Mutation trials on a minibinder against a bacterial nucleotidyl transferase domain protein

The target was a bacterial polymerase nucleotidyl transferase domain-containing protein.

Target sequence, possibly a single domain: MDLEALRTRREAILSLCARHGAVRVRVFGSVARGEARGDSDLDLLVVFEEGRTLLDHARLKLALEGLLGVRVDVVSERGLAPRLREQVLREAIPL

Starting binder sequence: NRIFKKFLKYLLKEVVRVMRLLKKEKDPEKRKDFEDYLETLDEVAKNVYKTGSYEKVLKFLKKLKKRSSFSPLVKKGIQNLIKKLKSLFNQ

Predicted complex (target, then binder):
């Protein structure tokens, strides 16, 4: 899935994210770099609202995978590993 | 702090795995076991955020493992969480 194909589903993606308390949705990784292949994972960077749980995170991941038909890695900004933070934040782009 | 981020990531992977199993499971008793384990994983994550302490998280896990209402499936899951936590901290 490439970025343009992903953006045709933008409203549905943002709606699912909002339902699960996830905001500031950005794309990073191979899709953001224009290097995605047919089997590439989709990497999404999000901010979860305060009070959201591990279950909300997992439910969002599974819901997005069901919507899009690809593996989705949902990464919380608070959960970014320090060594990856600069690269991820630099390459991340809004849906 | 880094070690707890790894533990929280492990907890997320476990939640996703169990949610996928629950989606396929039709047996009410097994569904109850999976639901109990999901709630346990959530409680452990909350305890990690609240305490940030190896000793307190380990004590909490041991307390959960002793619950008589939990099935062998749930208790096995908790034992695996204890092993993972110890592995991350004791190296």
């Amino acid at each position: 899935m490439d970025l343009e194909a992903l953006r045709t589903r933008r409203e549905a993606i943002l709606s699912l994210c909002a339902r699960h308390g996830a905001v500031r949705v950005r794309v990073f990784g191979s899709v953001a770099r224009g290097e995605a292949r047919g089997d590439s994972d989709l990497d999404l960077l999000v901010v979860f609202e305060e009070g959201r749980t591990l279950l909300d995170h997992a439910r969002l991941k599974l819901a997005l995978e069901g919507l899009l038909g690809v593996r989705v890695d949902v990464v919380s900004e608070r959960g970014l590993a320090p060594r990856l933070r600069e690269q991820v934040l630099r390459e991340a782009i809004p849906l | 702090n880094r070690i707890f981020k790894k533990f929280l990531k492990y907890l997320l992977k476990e939640v996703v795995r169990v949610m996928r199993l629950l989606k396929k499971e039709k047996d009410p008793e097994k569904r109850k076991d999976f639901e109990d384990y999901l709630e346990t994983l959530d409680e452990v994550a909350k305890n990690v955020y609240k305490t940030g302490s190896y000793e307190k998280v380990l004590k909490f896990l041991k307390k959960l493992k002793k619950r008589s209402s939990f099935s062998p499936l749930v208790k096995k899951g908790i034992q695996n969480l204890i092993k993972k936590l110890k592995s991350l901290f004791n190296q």

All structures and binding effects described here were computed, and none was measured.

Trial 1 made R20->Y and K46->L in the starting binder, the initial template, and gave a large predicted loss. Binder R20, on helix 1, had formed a salt bridge with target E65 and rested against L62, while binder K46, on helix 2, only grazed target T53. The mutant could not be placed reliably. Tyrosine cannot supply that salt bridge, but the two mutations could not be judged separately.

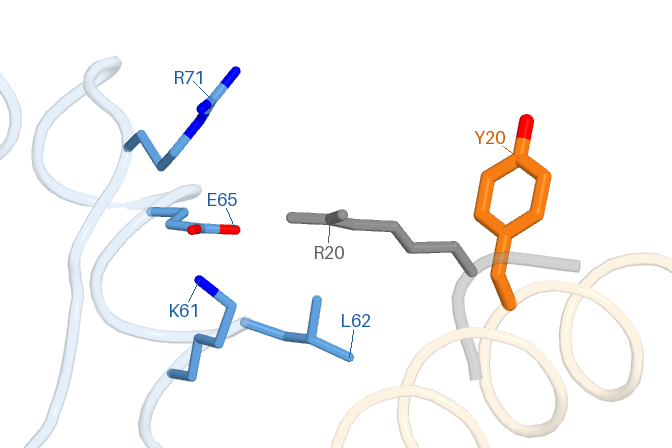
R20->Y, with the old side chain in gray, the new one in orange, and target K61, L62, E65 and R71 in blue. Dashes in these pictures mark polar contacts in a single prediction; the text counts only contacts that most of the models share.

Trial 2, R20->N alone, was computed to be strongly unfavorable. The short, neutral asparagine lost the salt bridge to target E65 and scarcely reached L62. Arginine's charge and reach apparently outweighed any repulsion from the target's nearby K61 and R71.

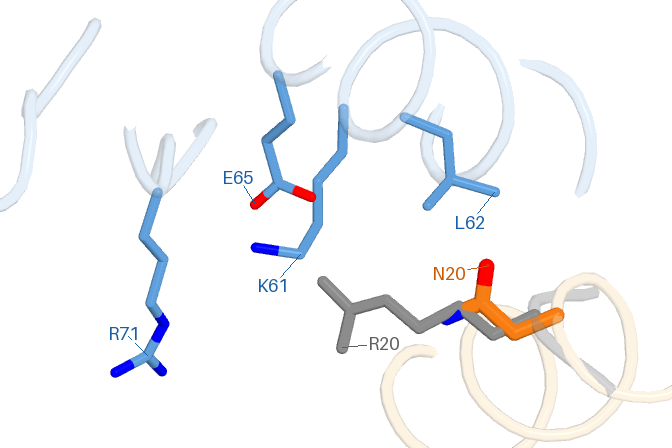
R20->N with target K61, L62, E65 and R71.

In trial 3, L12->I left the binder far less likely to bind, by the model. This helix 1 leucine had lain against target L54, H57 and A58, and the mutant had no dependable pose. Isoleucine is just as large but branches nearer the backbone, so shape may matter here as well as hydrophobicity.

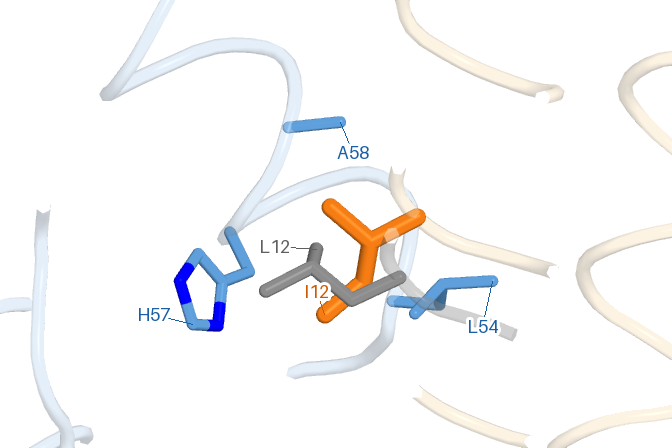
L12->I with target L54, H57 and A58.

Trial 4 tested L11->Y on helix 1 and brought a large predicted loss. The leucine had only brushed target L54, and the mutant's placement was uncertain. So faint a contact did not explain the result.

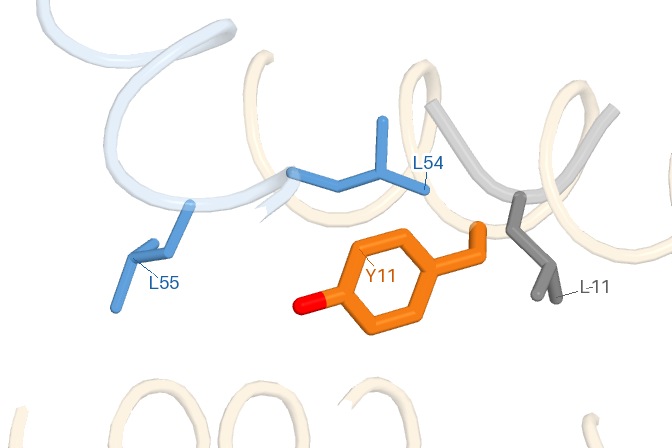
L11->Y with target L54 and L55.

Trial 5, K46->M, was computed to be unfavorable. The lysine's marginal contact with target T53 disappeared, and methionine found no lasting partner. A polar side chain may suit this edge of the interface better, though the contacts gave little evidence.

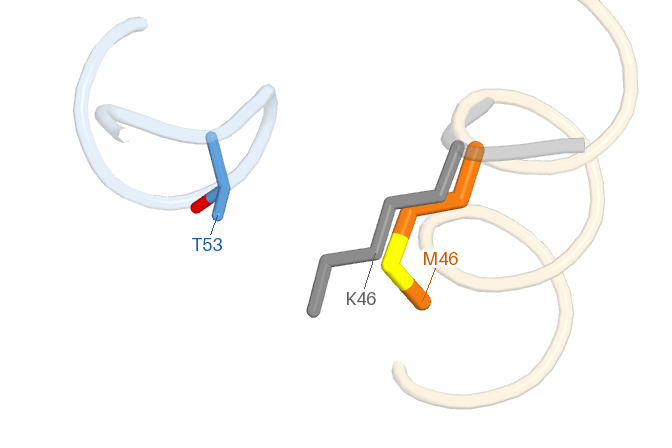
K46->M with target T53.

Trial 6 introduced V15->F on helix 1, with a large predicted loss. The valine had nestled against target L54, L55 and A58, whereas the mutant yielded no trustworthy complex. A phenyl ring was probably too bulky for that space.

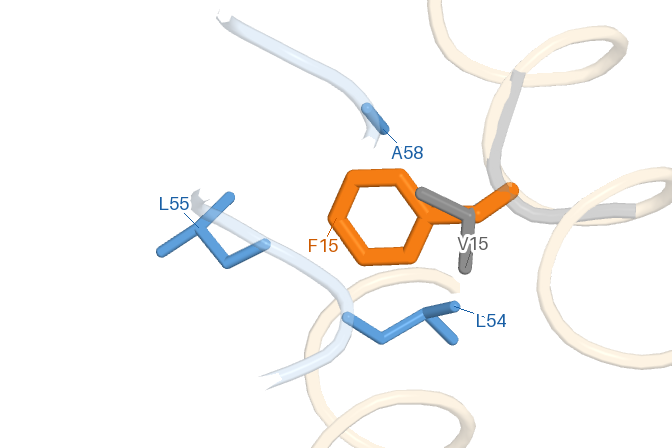
V15->F with target L54, L55 and A58.

In trial 7, M19->Q made binding much less likely, by the model. The helix 1 methionine had stretched across target L55, A58, R59 and L62; with glutamine, no reliable pose emerged. The side chains are similar in length, which suggested that a polar amide was a poor match for this largely nonpolar patch.

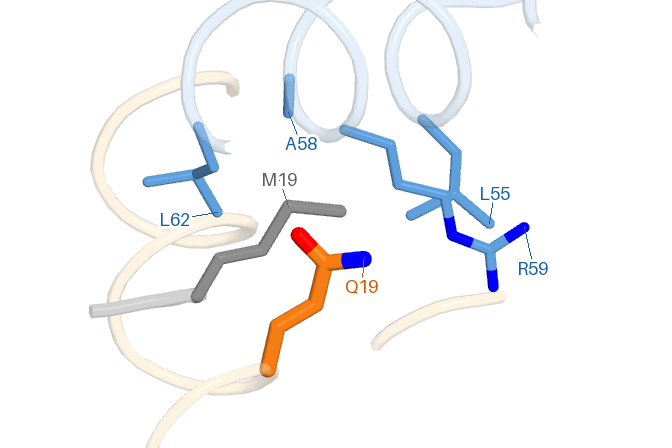
M19->Q with target L55, A58, R59 and L62.

Trial 8, V44->A on helix 2, gave a predicted gain. Neither residue kept contact with the target, so the interface offered no explanation. Alanine favors helices more than valine does and may have steadied the binder. This mutant became the template.

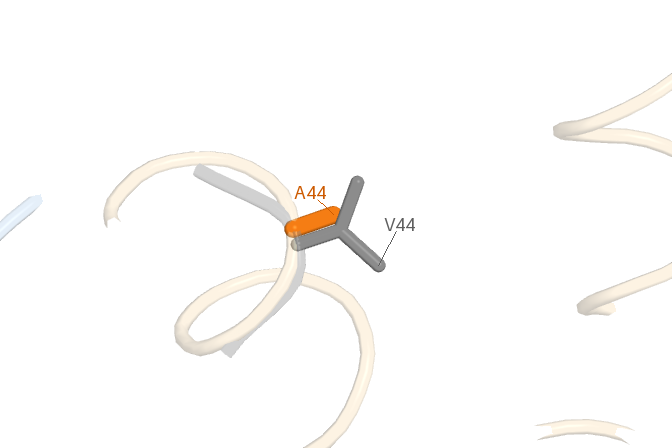
V44->A, with no target residue near enough to draw.

Trial 9, D42->S on helix 2, left predicted binding essentially unchanged. Aspartate and serine both lay against target L55, implying that the negative charge was dispensable. The template kept D42.

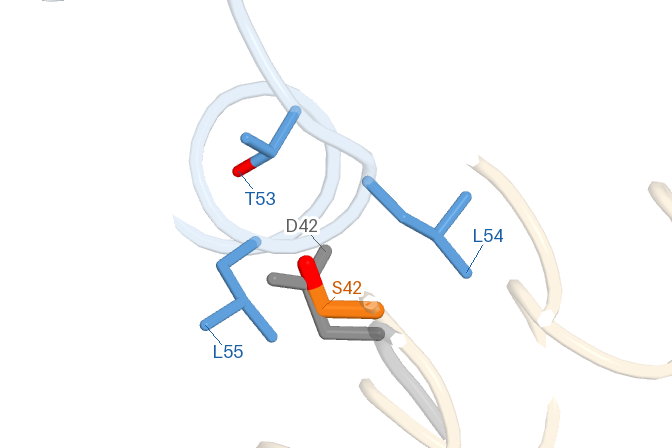
D42->S with target T53, L54 and L55.

Trial 10 combined L12->K with V15->L and was computed to be strongly unfavorable. Binder K12 still touched target L54 and H57 and hydrogen-bonded to H57, but lost A58. Binder L15 kept the valine's partners. Elsewhere, binder D42 gained hydrogen bonds to target T53 and the L55 backbone, and binder K46 settled against target T53. These additions did not compensate. The cost may have come from a charge in the hydrophobic patch, extra bulk at position 15, or both.

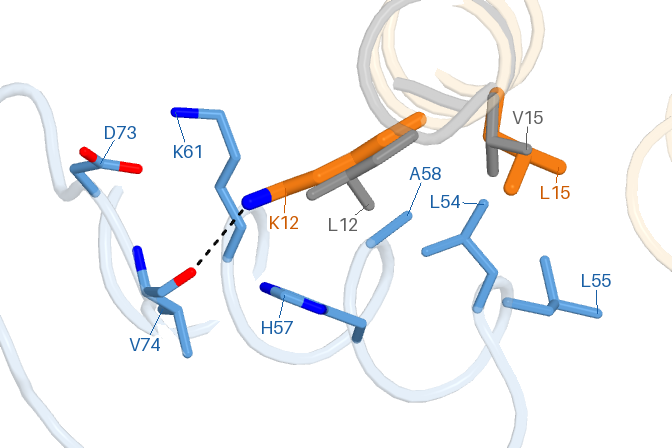
L12->K and V15->L with target residues including L54, L55, H57 and A58.

With R2->L in trial 11, the binder was more likely to bind, by the model. This position at the start of helix 1 had no persistent target contact before or after, leaving the gain unexplained. The mutation joined V44->A in the template.

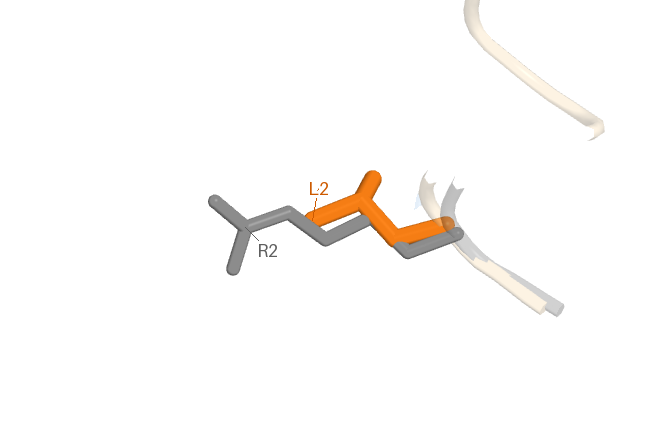
R2->L, with no target residue near enough to draw.

Trial 12 paired R20->P with D42->L and produced a large predicted loss. In the template, R20 met target L62 and E65, and binder D42 met target L55. The mutant could not be positioned with confidence. Proline cannot form the salt bridge and tends to break helices, making it a plausible cause, though the leucine's share was unknown.

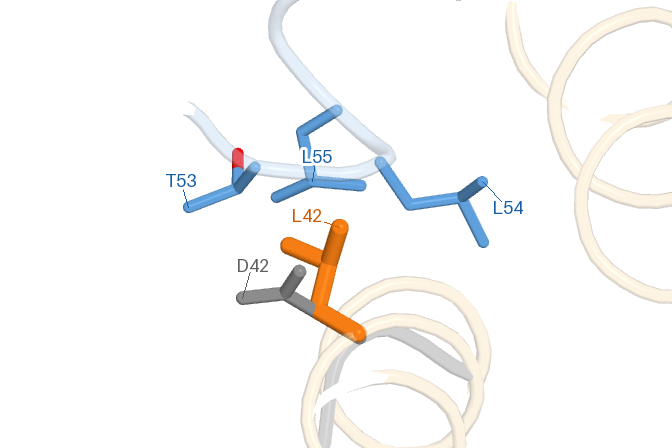
D42->L, with the mutant laid onto the template's pose beside target T53, L54 and L55.

Trial 13, M19->F with D42->R, was computed to be highly unfavorable. Binder F19 retained target L55, A58, R59 and L62, and binder R42 retained target L55. Farther away, binder K5 lost its hydrogen bonds to the backbone of target R78 and L80. One or both larger side chains may have shifted the binder enough to disturb that end of the interface.

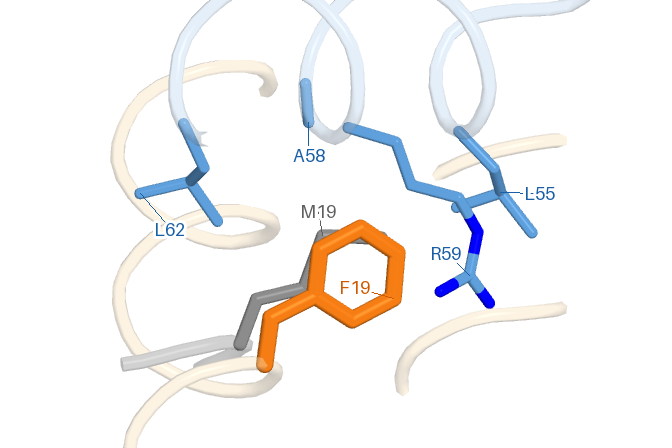
M19->F with target L55, A58, R59 and L62.

Trial 14 made K5->Y on helix 1, for a predicted gain. The lysine had touched target L80 and hydrogen-bonded to the R78 and L80 backbone. Tyrosine instead lay along target G79, L80, A81 and P82, and binder D42 gained a hydrogen bond to the target's L54 backbone. A broad ring probably suited this mostly nonpolar stretch better than a flexible, charged chain. The template took on Y5.

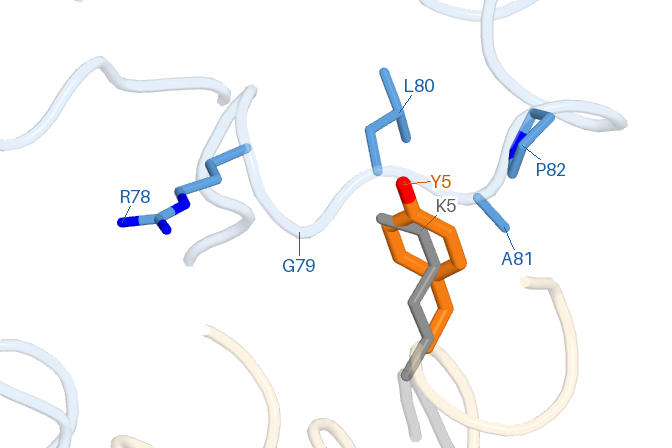
K5->Y with target R78, G79, L80, A81 and P82.

In trial 15, L41->E and A45->F on helix 2 made binding far less likely, by the model. Position 41 still skimmed target L54, and position 45 still pressed against it, so the contacts alone did not account for the loss. Crowding by the ring or a charge beside the hydrophobic patch could have been responsible.

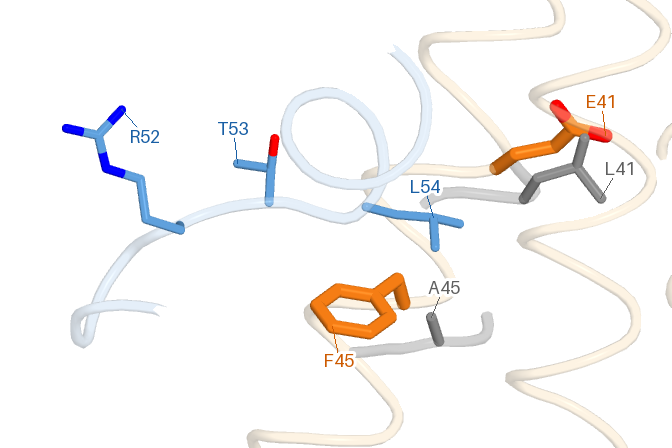
A45->F and L41->E with target R52, T53 and L54.

Trial 16, N1->S with D42->K, resulted in a predicted loss. At the binder's N terminus, S1 made a new, faint contact with target A81 and P82. Binder K42 stayed against target T53 and L55 but lost the hydrogen bond to the L54 backbone. Binder Y5 traded target G79 for L84, binder Y49 picked up target G79, and binder R20 left target L62. Lysine's side chain cannot accept a hydrogen bond as aspartate's can, which may have contributed, but neither mutation was tested alone.

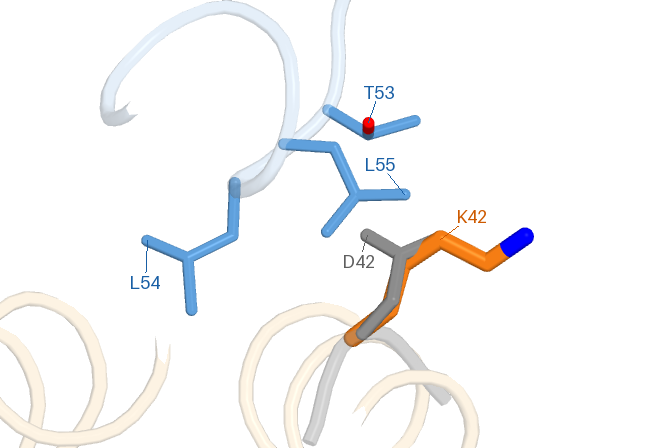
D42->K with target T53, L54 and L55.

Trial 17, P72->K on helix 4, was computed to be roughly neutral. Consistent with this, neither side chain engaged the target. The template kept P72.

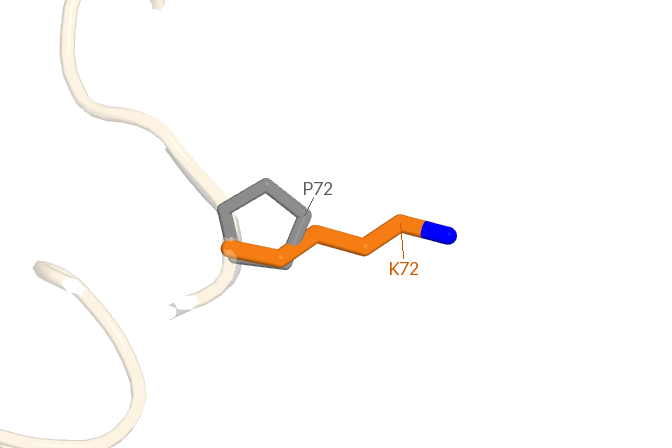
P72->K, with no target residue near enough to draw.

Trial 18 combined K9->R on helix 1 with Y49->W on helix 2 and gave a predicted gain. Position 9 had no sustained target contact in either form. Binder Y49 had leaned on target R78, and the larger tryptophan covered both R78 and G79. That wider coverage may have helped, although an effect of R9 could not be excluded. Both mutations entered the template.

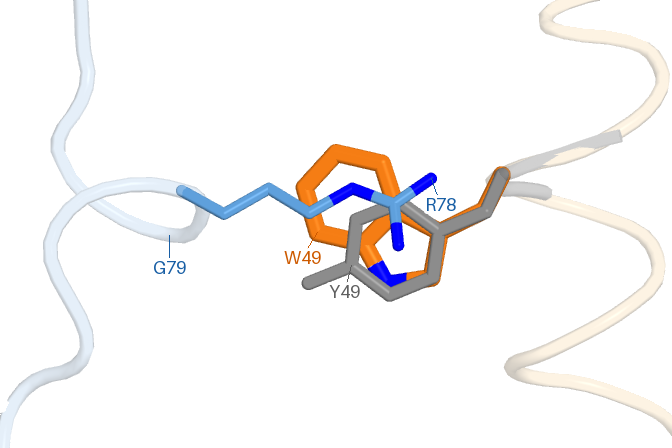
Y49->W with target R78 and G79.

The best design overall carried R2->L, K5->Y, K9->R, V44->A and Y49->W. By the model, it was far more likely to bind than the starting binder, and its interface was predicted with confidence.

Final binder sequence: NLIFYKFLRYLLKEVVRVMRLLKKEKDPEKRKDFEDYLETLDEAAKNVWKTGSYEKVLKFLKKLKKRSSFSPLVKKGIQNLIKKLKSLFNQ

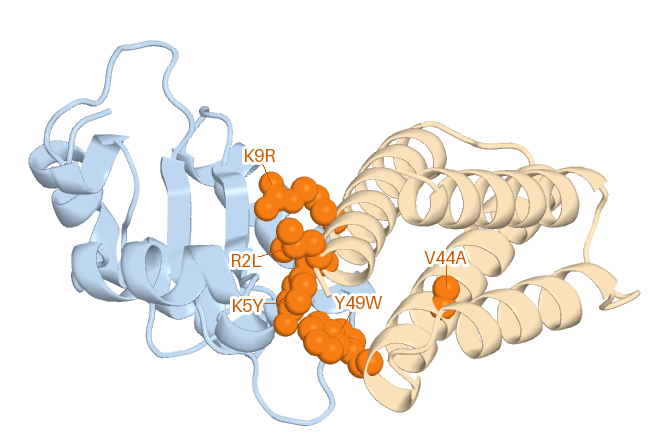
The whole final complex, with the target in pale blue, the binder in pale orange, and side chains that differ from the start as orange spheres.

Against this target, the predictions favored a closely fitted hydrophobic face, binder L12, V15, V16 and M19, on the target helix spanning L54 to L62. Leucine was preferred at 12, compact valine at 15 and flexible methionine at 19, while V16 was never varied. Beside them, the long, positive binder R20 reached target E65. On helix 2, binder L38 (also unvaried) and the small A45 met target L55 and L54, respectively, and position 42 accepted a short polar side chain, aspartate or serine. Around target R78 to P82, the predictions favored aromatic rings: tyrosine at binder position 5 and, less certainly, tryptophan at 49. Away from the interface, they preferred binder L2 and A44.

The predictions argued against isoleucine at 12, aromatic bulk at 11 or 15, a polar amide at 19, methionine at 46, and giving up R20. Lysine at 12, leucine at 15, phenylalanine at 19 or 45, glutamate at 41, and leucine or a long positive side chain at 42 also appeared in predicted losses, but only alongside another mutation, so the case for avoiding each was weaker.